A methionine in a loop marked the site on the target, a DUF4176 domain-containing protein, alongside nonpolar strand residues and several loop glutamates. All structures and binding outcomes here came from computation, and none was measured.

Target: MNNKNKNKELLPLGSIVYLQEGTQKLMIIGRGVIFDDEETGKQAFADYMGILYPMGFQTESTIFFQHENIDKVVFVGYSDEEEGRFLEVYEKWTKTLTIPKKEIK

Starting minibinder: DERIFRILQEFRRGIEELASRNPKKGEEIERRARRVSRRALRRYASGKVDADQVERRFRAFLEDVEASQ

The binder's first helix lay against target Leu52, Met55 and Gln58, while its second reached Glu38, Glu60, Ile63 and their neighbours. Every edit below was made in the binder.

The first design put alanine in place of Arg35, which formed a salt bridge with target Glu38, and lysine in place of loop residue Gly47, which grazed target Glu21 and Gly22. With these edits, predicted affinity stayed about level, and neither was kept. Ala35 still met Glu38, and Lys47 made only glancing contacts. A new salt bridge from binder Arg39 to target Glu39 may have offset the lost one.

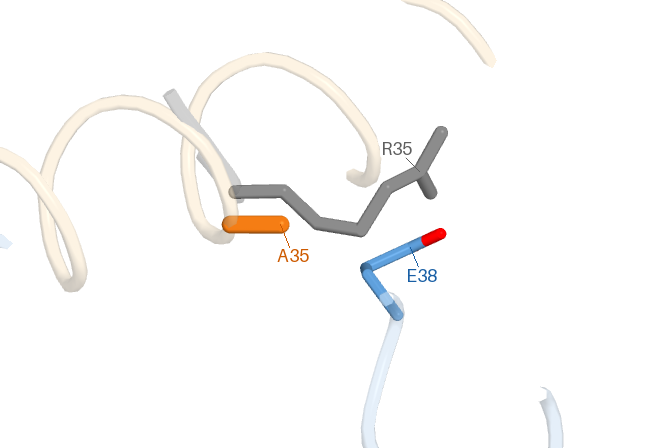
Alanine (orange) in place of Arg35 (gray), with target Glu38 in blue. Each close-up shows one of several predicted models, with close polar atoms joined by dashes; the text follows the consensus of the predictions, so the two can differ.

Next came leucine in place of Arg42, a second-helix residue that rested on target Leu19 and Ile63 and hydrogen-bonded to the backbone of Phe64 and Ile104. The variant showed better predicted binding and became the running best. Leu42 settled against Ile63 and Ile104, suggesting that these nonpolar side chains preferred a hydrocarbon partner to a charged one.

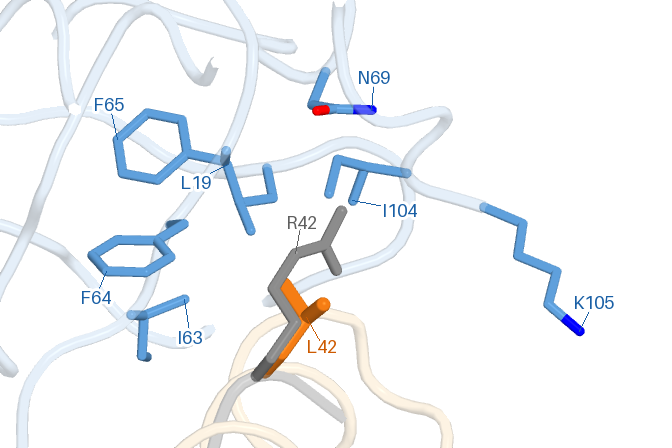
Leucine in place of Arg42, near target Leu19, Ile63, Phe64 and Ile104.

Histidine went in place of Ser37, which hydrogen-bonded to the target's Glu60 backbone, and leucine in place of Ala45, which touched target Gln24 and Leu26. As a result, much of the computed affinity was lost. The binder could not be placed reliably; either larger side chain might have crowded the second helix off the target.

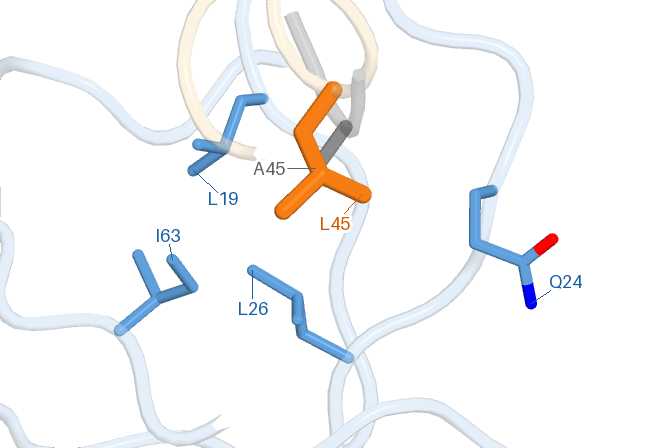
Leucine in place of Ala45, with target Leu19, Gln24, Leu26 and Ile63.

Methionine was tried in place of Arg38, which lay against target Phe64. Compared with the running best, it produced far looser modelled binding. No dependable complex emerged to explain this, though arginine's charge or hydrogen bonding may have mattered.

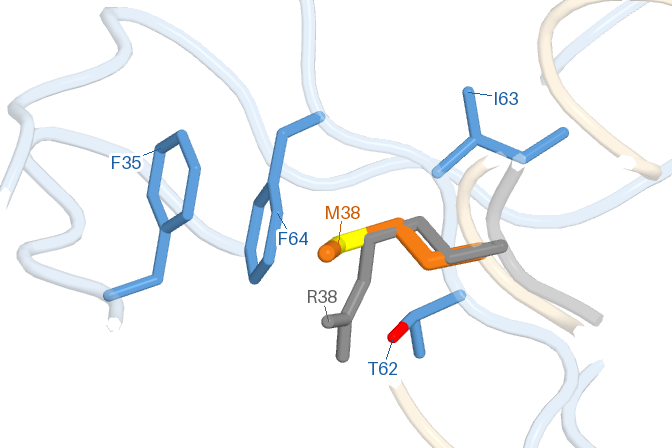
Methionine in place of Arg38, beside target Thr62, Ile63 and Phe64.

Another design had asparagine in place of Arg35, the partner of target Glu38, and histidine in place of Leu41, which sat on target Ser61 and Ile63. The pair was predicted to make the binder inferior to the running best. His41 also reached target Leu52, while Asn35 lacked the salt bridge. A polar ring perhaps fitted poorly between nonpolar strand residues, but the edits were not separated.

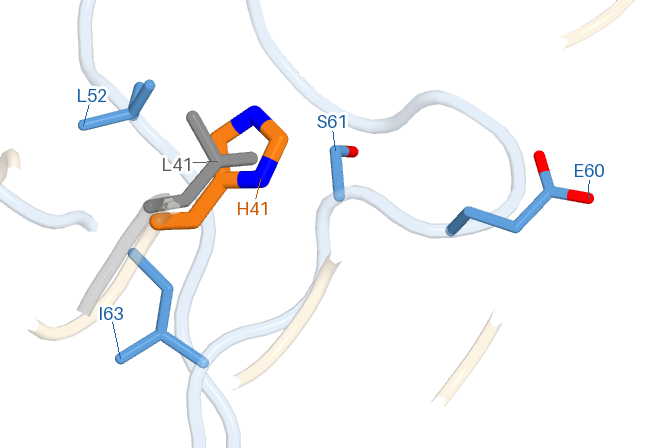
Histidine in place of Leu41, among target Leu52, Ser61 and Ile63.

Isoleucine in place of Phe11, which had no lasting target contact, accompanied lysine in place of Ser46, which skimmed target Leu19 through Gly22. This was expected to leave the binder less able to bind. Ile11 stayed disengaged, while Lys46 met target Leu19 and bonded to the Lys105 backbone. These added contacts did not explain the decline.

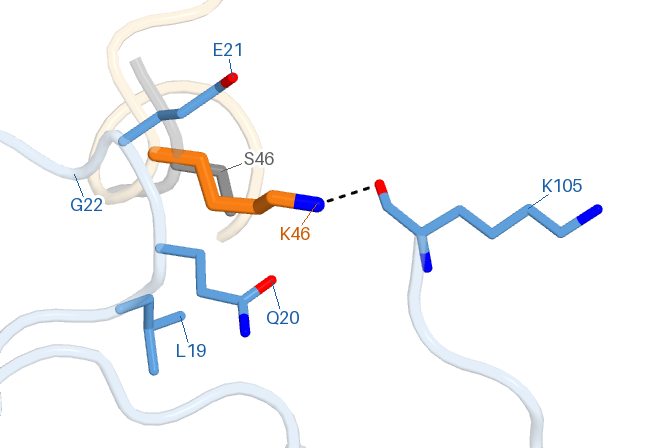
Lysine in place of Ser46, near target Leu19, Glu21 and Lys105.

Lysine went in place of Arg39, then without a steady target partner, and leucine again in place of Ala45, beside target Gln24 and Leu26. Predicted affinity fell sharply. No reliable pose was found. Both designs containing Leu45 had now fared this way, hinting at little room there, although neither isolated it.

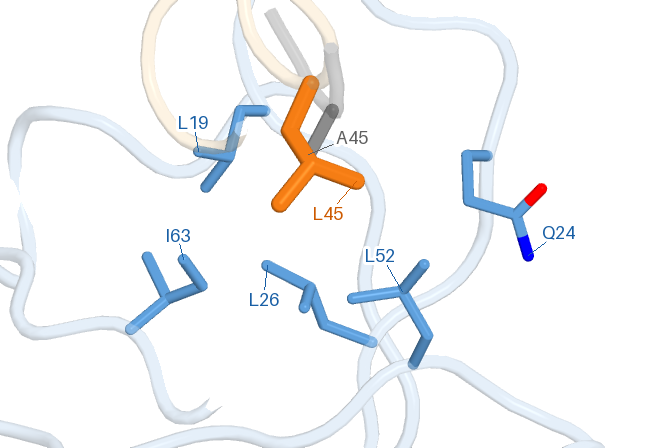
Leucine in place of Ala45, with target Gln24, Leu26 and Leu52.

Glutamine followed in place of Arg38, the neighbour of target Phe64. This variant showed poorer computed binding. Gln38 hydrogen-bonded to target Thr62, and binder Arg35 lost its salt bridge. With methionine also unfavourable, a positive charge seemed useful near the target's acidic loops.

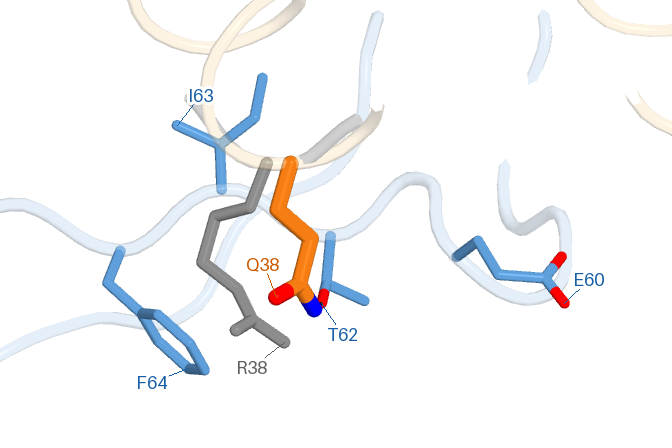
Glutamine in place of Arg38, beside target Glu60, Thr62 and Phe64.

Tyrosine in place of Phe11, still without steady contact, was paired with asparagine in place of Arg35, which bridged to target Glu38. Modelled affinity was neither clearly gained nor lost, so the running best stood. Tyr11 reached target Glu60, and Asn35 hydrogen-bonded to Glu38. The salt bridge again looked dispensable, casting more suspicion on the earlier His41.

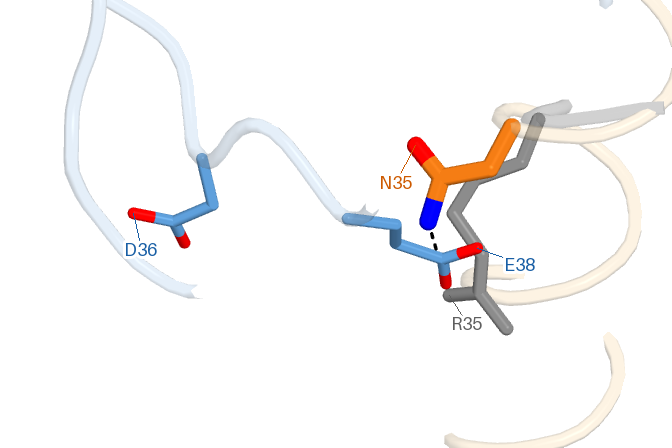
Asparagine in place of Arg35, with target Asp36 and Glu38.

Asparagine then went in place of the unengaged Phe11, and isoleucine in place of loop residue Lys48, which brushed target Lys105. Against the running best, these produced looser predicted binding. Contacts at both positions were unchanged and offered no explanation; asparagine may have weakened the first helix or its packing.

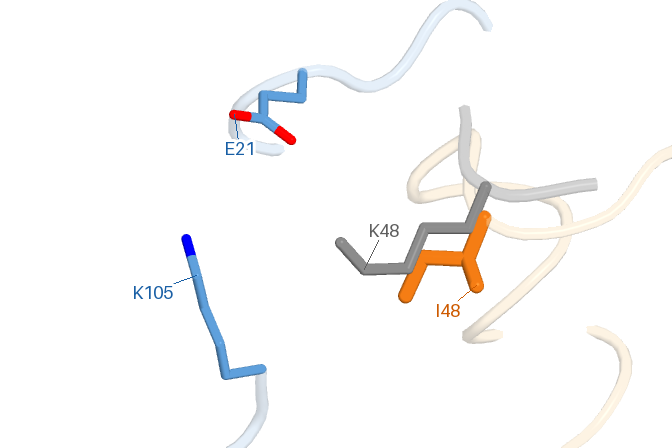
Isoleucine in place of Lys48, near target Glu21 and Lys105.

The next design carried tyrosine in place of Leu41, on target Ser61 and Ile63, and aspartate in place of Lys48, at the edge of target Lys105. It was computed to be far inferior to the running best. Its pose was uncertain, leaving an oversized ring and the reversed charge as possible causes.

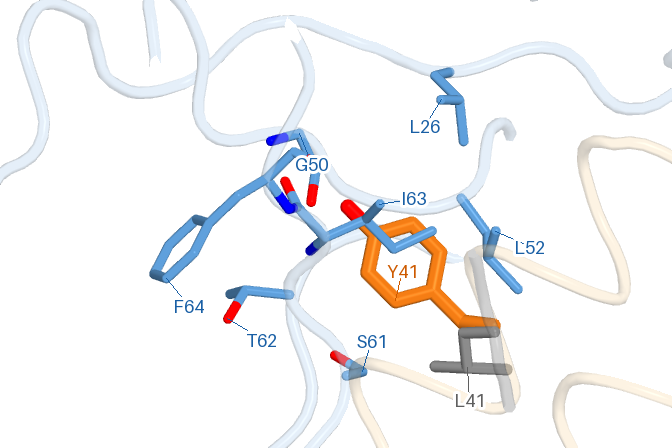
Tyrosine in place of Leu41, laid onto the earlier design's pose, with target Leu52, Ser61 and Ile63.

Methionine in place of Asp1, which lacked a stable target contact, came with phenylalanine in place of Tyr44, which leaned on target Gln24. The prediction left the binder about as able to bind, and neither edit was carried forward. Met1 touched target Leu52, Pro54 and Met55, and Phe44 met Gln24 and Leu52. Apparently neither these extra contacts nor the tyrosine hydroxyl counted for much.

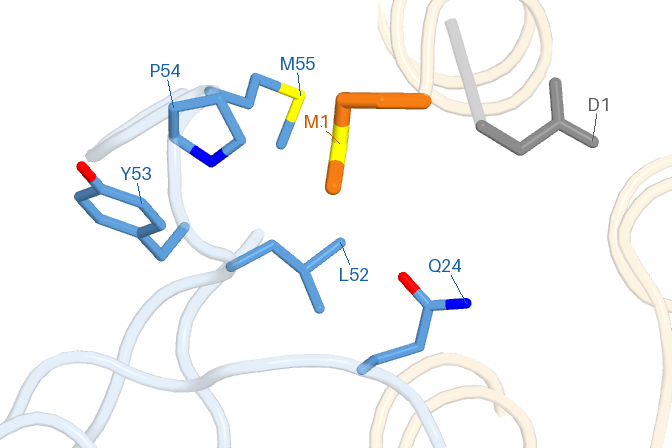
Methionine in place of Asp1, near target Leu52, Pro54 and Met55.

Asparagine went in place of Glu30, which grazed target Glu60, and lysine in place of Leu42, which rested on target Ile63 and Ile104. Expected affinity decreased greatly. Asn30 had no steady partner, and Lys42 kept only Ile63. Returning a charge to that nonpolar patch was a plausible cause, though Asn30 could have contributed.

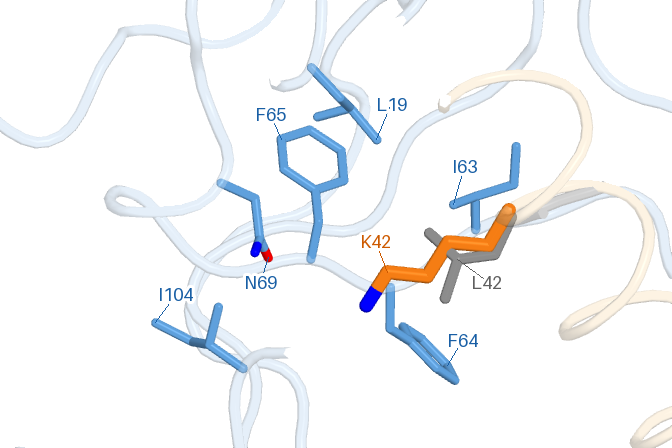
Lysine in place of Leu42, with target Leu19, Ile63 and Ile104.

Glutamate alone was then put in place of Leu42, against the same two target isoleucines. The variant showed poorer predicted binding. Glu42 likewise held Ile63 and lost Ile104, supporting the inference that neither charge suited this spot.

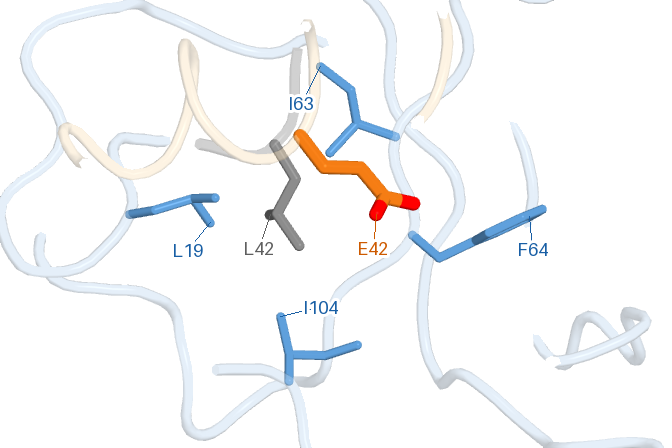
Glutamate in place of Leu42, with target Leu19, Ile63 and Ile104.

Threonine in place of Leu41, which covered target Ser61 and Ile63, was combined with phenylalanine in place of Tyr44, on target Gln24. As a result, computed affinity was gained, and both edits joined Leu42 in the running best. Both positions kept their partners, Thr41 added target Leu52, and binder Phe5 reached Leu52 and Pro54. The smaller threonine may have let the helices sit closer, though its effect was not isolated.

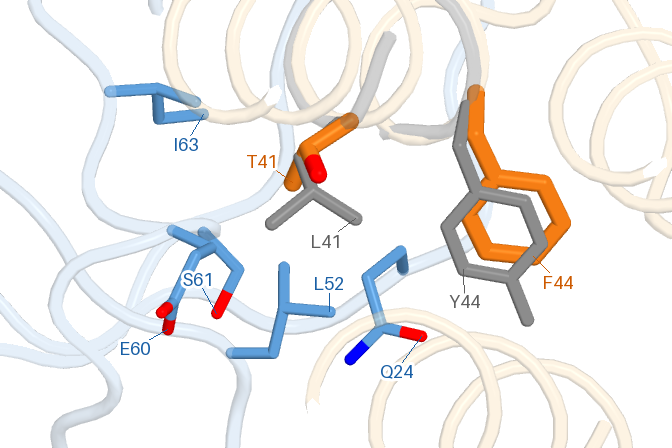
Threonine in place of Leu41 and phenylalanine in place of Tyr44, with target Gln24, Leu52, Ser61 and Ile63.

Lysine went in place of Arg12, which now hydrogen-bonded to target Gln58 and touched Glu60, and glycine in place of Ser37, bonded to the Glu60 backbone. Compared with the running best, the pair produced tighter modelled binding and was carried forward. Lys12 lay against Gln58, Gly37 scarcely reached Glu60, and the backbone of binder Leu8 gained a hydrogen bond to Gln58. Reduced bulk perhaps accommodated this target loop better, with either edit possibly responsible.

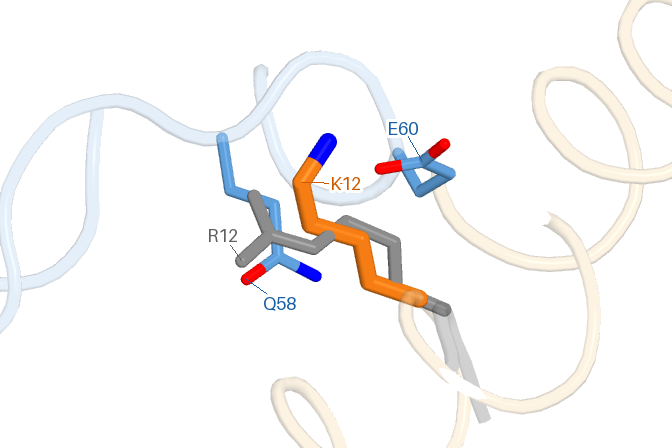
Lysine in place of Arg12, beside target Gln58 and Glu60.

Histidine was tried in place of Arg38, by now hydrogen-bonded to target Thr59, Glu60 and Thr62, with tyrosine in place of Leu42, on target Ile63 and Ile104. The edits were predicted to make the binder far inferior to the running best. His38 preserved those bonds and Tyr42 added target Leu19 and Lys105, but binder Ile4 and Phe5 left target Leu52. The bulkier ring may have shifted the binder, or the lost charge at position 38 may have mattered.

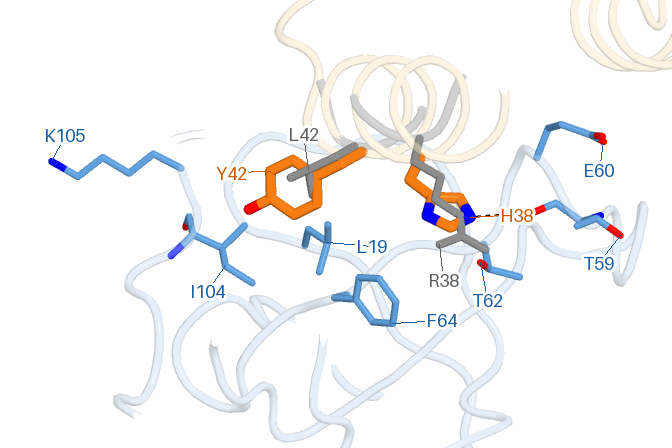
Histidine in place of Arg38 and tyrosine in place of Leu42, with target Thr59, Glu60, Thr62 and Ile104.

Valine went in place of Leu42, still seated on target Ile63 and Ile104. It was expected to leave the binder less able to bind. Val42 kept both partners, but binder Leu8 and Lys12 lost their hold on target Gln58. Valine's shorter reach or weaker helix preference could have disturbed the fit.

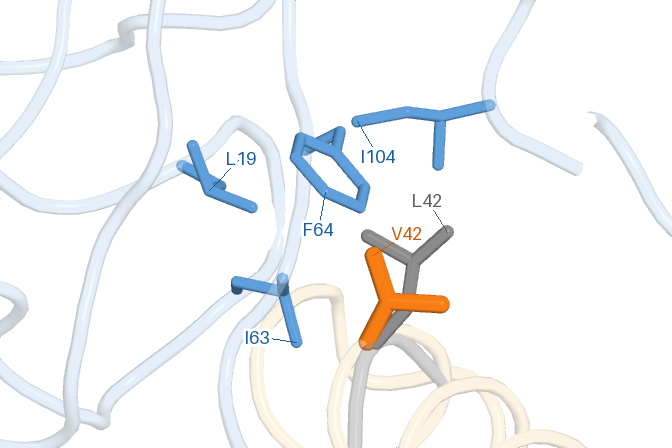
Valine in place of Leu42, near target Leu19, Ile63 and Ile104.

The overall best design carried Lys12, Gly37, Thr41, Leu42 and Phe44. It was predicted to bind far better than the start, with a confidently modelled interface.

Final sequence: DERIFRILQEFKRGIEELASRNPKKGEEIERRARRVGRRATLRFASGKVDADQVERRFRAFLEDVEASQ

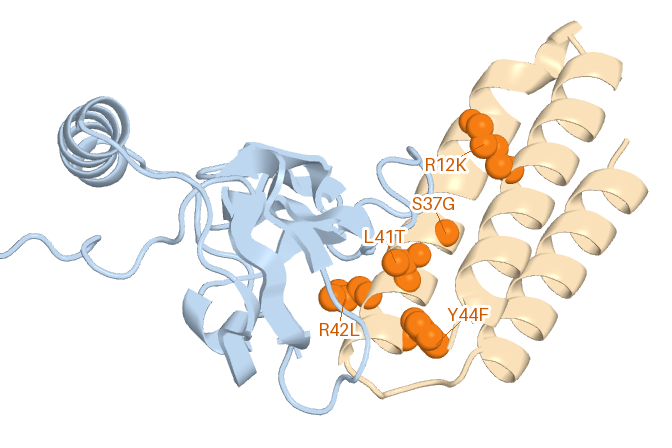
The final complex, with the target pale blue, the binder pale orange and side chains differing from the start as orange spheres.

Taken together, the predictions favored a second helix with compact side chains against the target's strands. The clearest preference was leucine at binder position 42, on target Ile63 and Ile104; designs with charged, shorter or aromatic residues there fared worse. Arginine was preferred at 38, where it bonded to target Thr59 and Thr62. Gly37, Thr41 against target Leu52, Ser61 and Ile63, and Ala45 against target Leu26 suggested keeping those positions small and avoiding bulk, though that evidence came from paired edits.

On the first helix, the favored design kept nonpolar Ile4, Phe5 and Leu8, never varied, over target Leu52, Pro54 and Met55, with binder Phe11 at target Glu60 and binder Lys12 at target Gln58. An aromatic residue seemed preferable at 11, and either ring tried at 44 served against target Gln24. The salt bridge at 35 appeared optional, and added contacts alone did not ensure better predicted binding.